Q: An aspartate on a helix of HipB, an antitoxin and transcriptional regulator from Enterobacterales, sits in the site this nanobody is modelled against.

The target is: MKITNAKQLSNRMQDIRLSQGLSQEKIAKQIGLRQGTVSNFEKNPETTKLETFFKLLSVLELEIELKPRRPTKAEDSQGGWEHEW

The starting binder is: QVQLQESGGGSVQAGGSLRLSCVASGSTFGIAVMDWYRQAPGKQRELVAGITLSGNTEYGDFVKGRFTISRDNAKNTVYLQMDSLKPEDTAVYYCAAEKYLLGRPPEYYWGHGTQVTVSS

Predicted structure:
Amino acid sequence: MKITNAKQLSNRMQDIRLSQGLSQEKIAKQIGLRQGTVSNFEKNPETTKLETFFKLLSVLELEIELKPRRPTKAEDSQGGWEHEW
Amino acid sequence: QVQLQESGGGSVQAGGSLRLSCVASGSTFGIAVMDWYRQAPGKQRELVAGITLSGNTEYGDFVKGRFTISRDNAKNTVYLQMDSLKPEDTAVYYCAAEKYLLGRPPEYYWGHGTQVTVSS
């Protein structure tokens, strides 16, 4: 799944949080954030500070790798387990 | 670890409907995305529909509003309602699941597939 905007990013991170059975409050407490800050990131990620975003990555044990956008989507499904979103 | 069992496939005339089901069992904790793929003879496997745990959906372009994906998280089950079926929808339909593991690459699981045949 490729992420190209803030809302796609926050949706993916929310799904990861939910998949692990973690509440907004539980993860907020682990990194010194208010539950409302986590809620706002998931609803309105465009208003979230970059520092807060990296704390959220950390609590979910995620990291960022930047890749150039690929120009075509008809490629190599036989070779990869990448899912188109 | 995760077993996916498809059901609901079969033969139908063009314009008809089918409802596919896929049940996930085993160690299902961490499943974030469930998808339907299809593969016709001589073609590459292609995404039909996907649904996330929070209910976000995606459809392949060829669906054009004819199919609807849904899930019942309590039953670890995903459904594909297929309406207005066409002969070109004839394929084996596969259920897939993406399982997220903190600090590790996600794991991908596939069902054995169910045949859908649409006759003109």
């Amino acid at each position: 799944m490729k992420i190209t905007n803030a809302k796609q990013l926050s949706n993916r991170m929310q799904d990861i949080r939910l998949s692990q059975g973690l509440s907004q409050e539980k993860i907020a407490k682990q990194i010194g954030l208010r539950q409302g800050t986590v809620s706002n990131f998931e609803k309105n990620p465009e208003t979230t500070k970059l520092e807060t975003f990296f704390k959220l990555l950390s609590v979910l044990e995620l990291e960022i790798e930047l890749k150039p956008r690929r120009p075509t989507k008809a490629e190599d499904s036989q070779g990869g387990w990448e899912h188109e979103w | 670890q995760v077993q996916l069992q498809e059901s609901g496939g079969g033969s139908v005339q063009a314009g008809g409907s089918l409802r596919l089901s896929c049940v996930a069992s085993g160690s299902t904790f961490g499943i974030a995305v469930m998808d339907w793929y299809r593969q016709a003879p001589g073609k590459q496997r292609e995404l039909v529909a996907g649904i996330t745990l929070s209910g976000n959906t995606e459809y392949g372009d060829f669906v054009k509003g004819r199919f609807t994906i849904s899930r019942d998280n309590a039953k670890n089950t995903v459904y594909l309602q297929m309406d207005s079926l066409k002969p070109e929808d004839t394929a084996v339909y596969y259920c897939a699941a993406e399982k997220y593991l903190l600090g590790r690459p996600p794991e991908y699981y596939w069902g054995h597939g169910t045949q859908v045949t649409v006759s003109s």

How do they meet?

A: Every structure and binding outcome here is computed rather than measured. With each chain numbered sequentially, that aspartate is target D15, hydrogen-bonded by binder T52 and S54 in CDR2. CDR1 lies against target S19 and Q20, while CDR3 reaches R12, I16, Q20 and L60, among others.

Q: The first round changes binder G to L at position 30. Is that affinity-enhancing, affinity-reducing or neutral?

A: Affinity-reducing, by prediction. G30 in CDR1 hydrogen-bonds to target S19, backbone to backbone, and with leucine no reliable pose emerges. Such a close approach may leave little room for a side chain. The starting design remains the baseline, which only an improvement replaces.

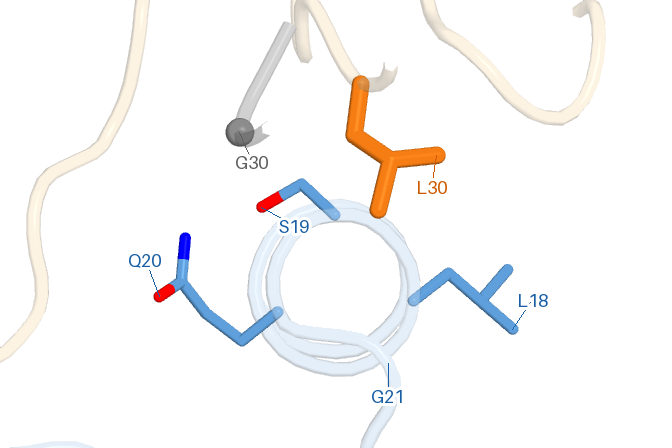
G to L at position 30 near target S19 and Q20, with the old side chain gray, the new one orange and target residues blue. Each close-up shows one of several predicted models, with close polar atoms joined by dashes; the discussion ignores those that don't recur across predictions.

Q: Would S to Y at position 54 strengthen the binder's grip?

A: No, the predicted grip is far weaker. S54 bonds to target D15 through its backbone and hydroxyl, whereas the tyrosine variant cannot be placed with confidence. The ring is probably too bulky here.

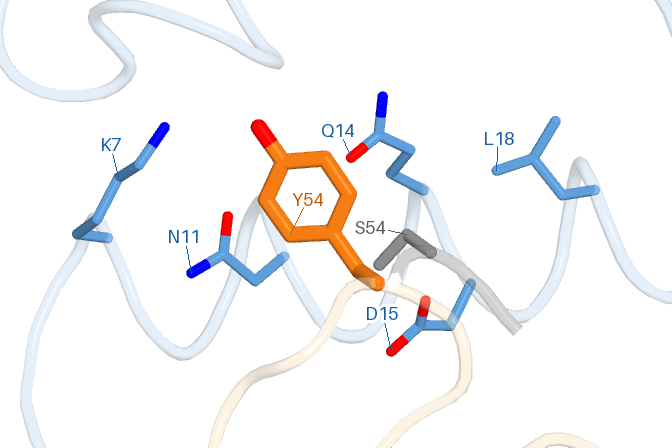
S to Y at position 54, beside target Q14, D15 and L18.

Q: Is Y to F at position 100 tolerated without loss of affinity?

A: Yes, predicted affinity is about unchanged, so the baseline stays. Y100 in CDR3 rests against target I16, Q20 and L62. Phenylalanine, in a shifted pose, keeps the I16 contact and the backbone hydrogen bond to Q20, suggesting the hydroxyl is dispensable.

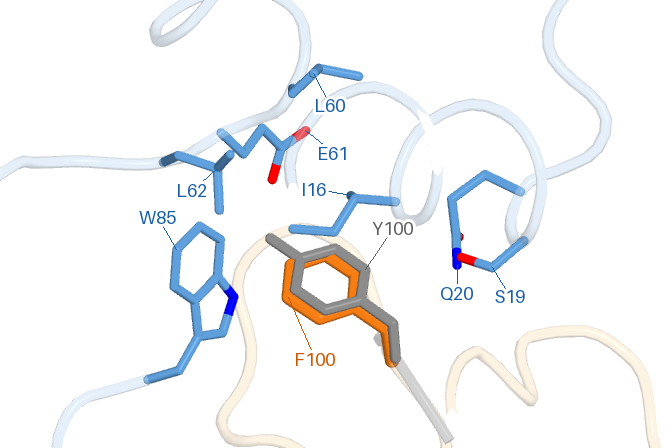
Y to F at position 100, among target I16, Q20 and L62.

Q: Would E to N at position 98 make it bind any differently from the baseline?

A: Yes, far more weakly, as modelled. Binder E98 forms a salt bridge with target R12, and the asparagine variant finds no convincing pose. Shorter and uncharged, asparagine presumably cannot replace that pairing.

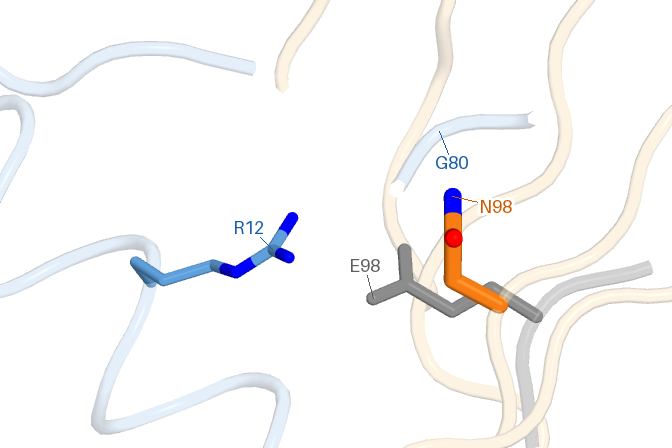
E to N at position 98, with target R12 and G80.

Q: Is F to K at position 29 likely to strengthen binding?

A: No, it is predicted to be neutral and is not kept. The pose moves, but lysine lies against target Q20 as phenylalanine does, so this contact seems not to need a ring.

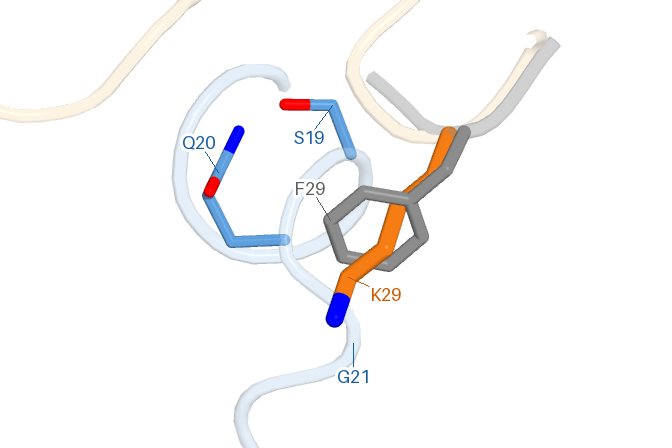
F to K at position 29, next to target Q20.

Q: Does S to R at position 54 enhance binding?

A: No, it sharply reduces predicted binding. Arginine could in principle pair with target D15, yet the serine's hydrogen bonds give way to an uncertain pose. Together with tyrosine, this suggests that size matters more than charge here.

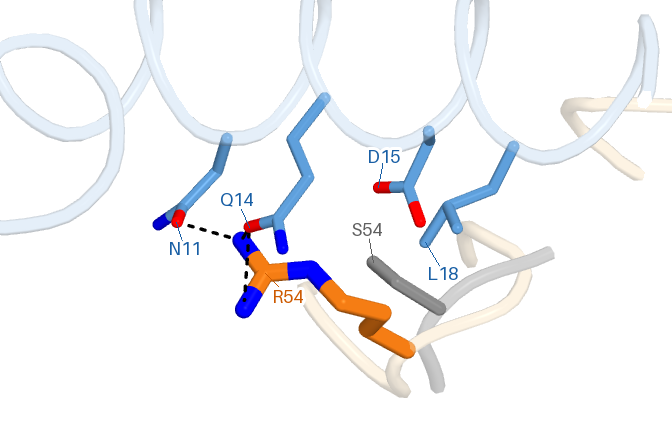
S to R at position 54, near target N11 and D15.

Q: How would you classify G to S at position 30?

A: As affinity-reducing in the predictions. Even this small side chain leaves no dependable pose, where glycine bonds to target S19. Tight space, or a backbone shape that favors glycine, would fit both mutations here.

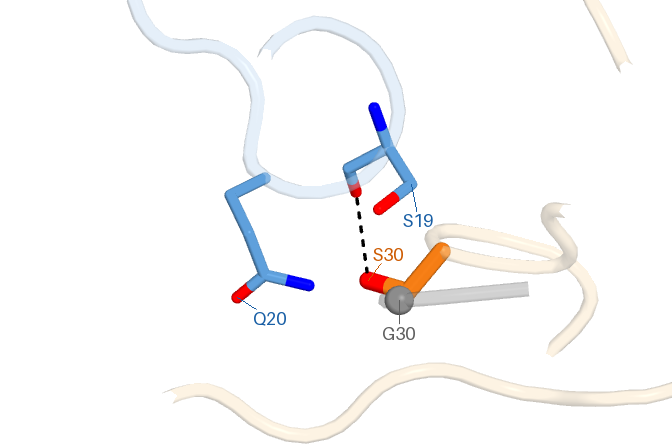
G to S at position 30, beside target S19 and Q20.

Q: Would E to R at position 58 strengthen the grip?

A: Yes, it strengthens predicted binding, and R58 enters the baseline. Neither residue at this CDR2 position touches the target consistently, so the contacts do not explain the gain.

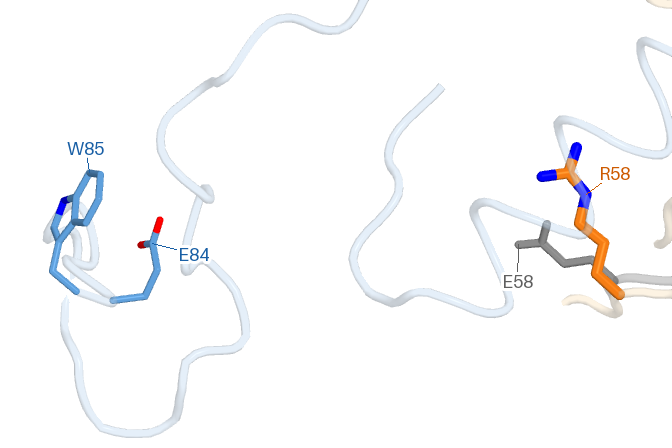
E to R at position 58, with target E84 and W85.

Q: Is L to V at position 53 tolerated?

A: Yes, with computed affinity about level, so L53 stays. Leucine in CDR2 touches target L18 and S19, while valine touches D15 and L18, apparently an even trade.

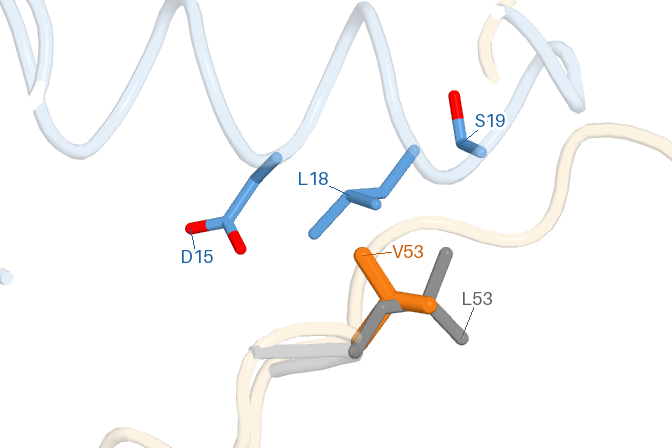
L to V at position 53 near target D15, L18 and S19, with the old binder laid onto the new pose.

Q: Would V to T at position 33 change binding?

A: Essentially no, by prediction, and V33 stays. Valine only grazes target R12, while threonine hydrogen-bonds to D15 and contacts W85. The backbone of binder L53 also gains a bond to D15, but T52 and S54 lose theirs. The gains may offset the losses.

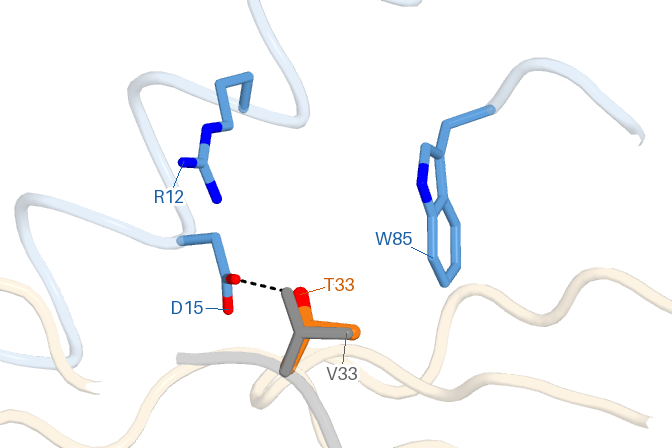
V to T at position 33 near target R12, D15 and W85, with the old binder laid onto the new pose.

Q: Is Y to V at position 100 likely to strengthen binding?

A: Yes, the predictions say so, and V100 joins R58 in the baseline. Valine gives up target L62 but keeps the I16 contact and the backbone bond to Q20. Phenylalanine keeps those too without a gain, so the compact, branched shape may simply fit better.

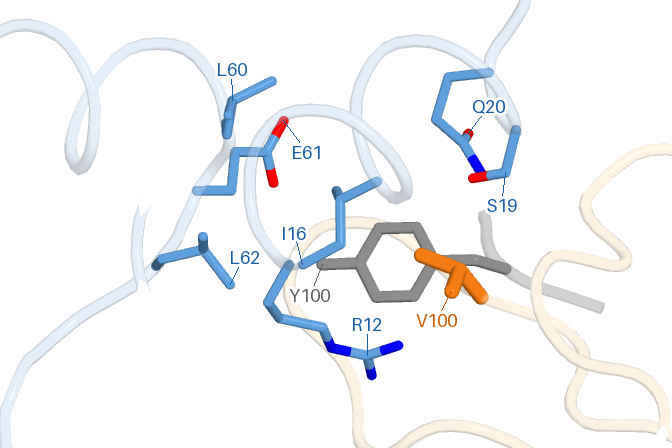
Y to V at position 100, among target I16, Q20 and L62.

Q: Does T to I at position 52 enhance binding?

A: No, modelled binding falls steeply. Isoleucine contacts target N11, D15 and W85 but lacks the hydroxyl that threonine offers D15. Binder S54 also loses its bonds to D15, although the L53 backbone gains a bond there. Extra packing seems a poor substitute for polar partners around a carboxylate.

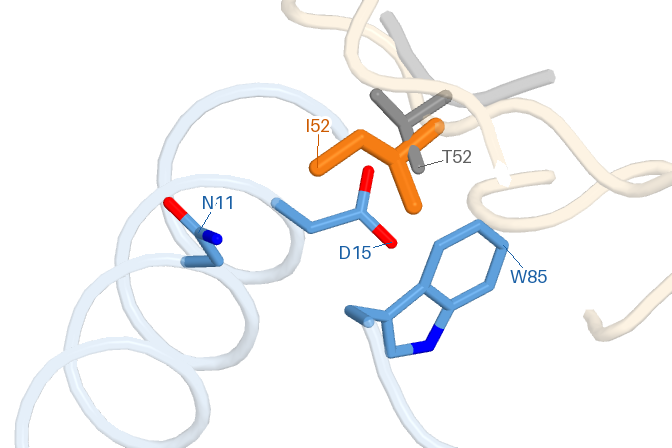
T to I at position 52, with target N11, D15 and W85.

Q: Is L to T at position 102 enhancing, reducing or neutral?

A: Strongly affinity-reducing, as computed. L102 in CDR3 nestles against target Q20, L60 and E61. Threonine hydrogen-bonds to Q20 and still touches E61, but loses L60. The larger nonpolar surface probably matters more than the new bond.

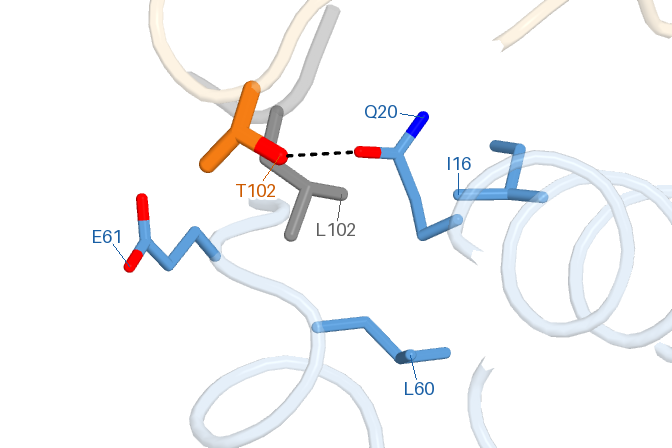
L to T at position 102, near target Q20, L60 and E61.

Q: Would A to G at position 32 tighten the grip?

A: No, it weakens the predicted grip. Alanine brushes target R12 and S19, and glycine brushes D15 and S19. Binder T52 and S54 lose their hydrogen bonds to D15, while new ones link the L53 backbone to D15 and R58 to the backbone of target H83. The methyl group may help hold the loops in place.

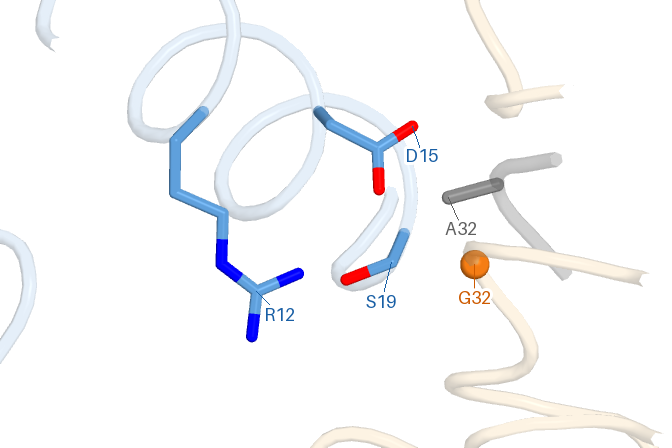
A to G at position 32, with target R12, D15 and S19.

Q: On the baseline carrying R58 and V100, is L to V at position 53 tolerated?

A: Yes, and predicted affinity even improves, so V53 is kept. Valine again trades target S19 for D15 while holding L18. The contacts do not explain the difference from the earlier round, but V100 has arrived since, so the effect may depend on background.

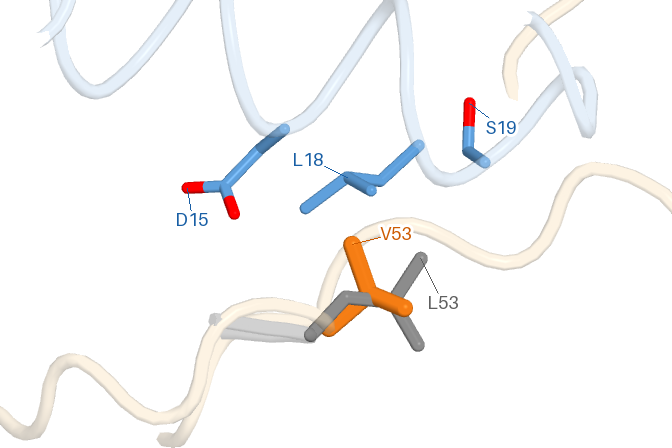
L to V at position 53, beside target D15, L18 and S19.

Q: Would F to M at position 29 bind any differently?

A: No, much the same as modelled, and F29 stays. Methionine also leans on target Q20. In the binder's framework, Y37 gains a hydrogen bond to the backbone of target G80 and W110 meets target W81, without evident benefit.

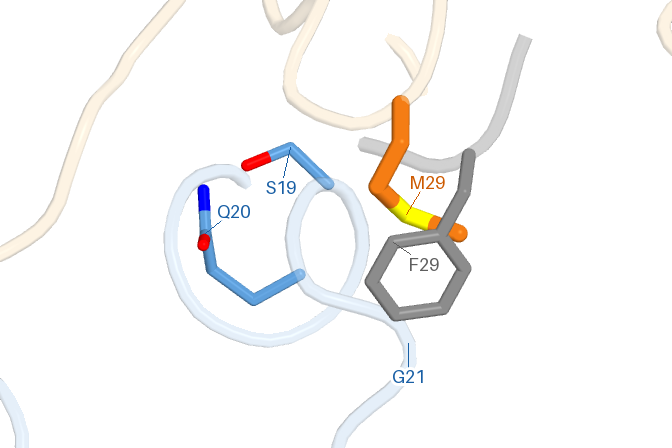
F to M at position 29, near target S19, Q20 and G21.

Q: Which design comes out best overall?

A: The one carrying E to R at position 58, Y to V at position 100 and L to V at position 53. It is predicted to bind far better than the start, with a confidently modelled interface.

Its sequence is: QVQLQESGGGSVQAGGSLRLSCVASGSTFGIAVMDWYRQAPGKQRELVAGITVSGNTRYGDFVKGRFTISRDNAKNTVYLQMDSLKPEDTAVYYCAAEKVLLGRPPEYYWGHGTQVTVSS

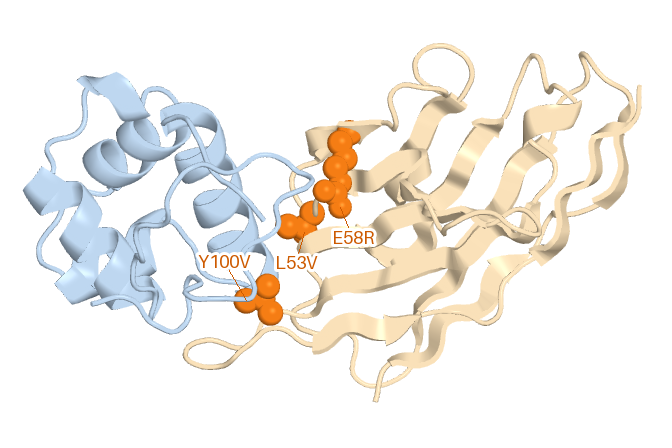
The whole final complex, target pale blue and binder pale orange, with side chains that differ from the start as orange spheres.

Q: What does this target want from a binder?

A: The predictions favor small hydroxyl side chains at binder positions 52 and 54 for target D15, glutamate at 98 for R12, and glycine at 30 against S19. They favor nonpolar packing from valine at 100 on target I16, leucine at 102 by Q20 and E61, and, in this background, valine at 53 on D15 and L18. Arginine at 58 helps for unclear reasons, and position 29 accepts varied side chains. They argue against bulk at 54, side chains at 30, glycine at 32, and giving up the hydroxyl at 52, the charge at 98 or the leucine at 102.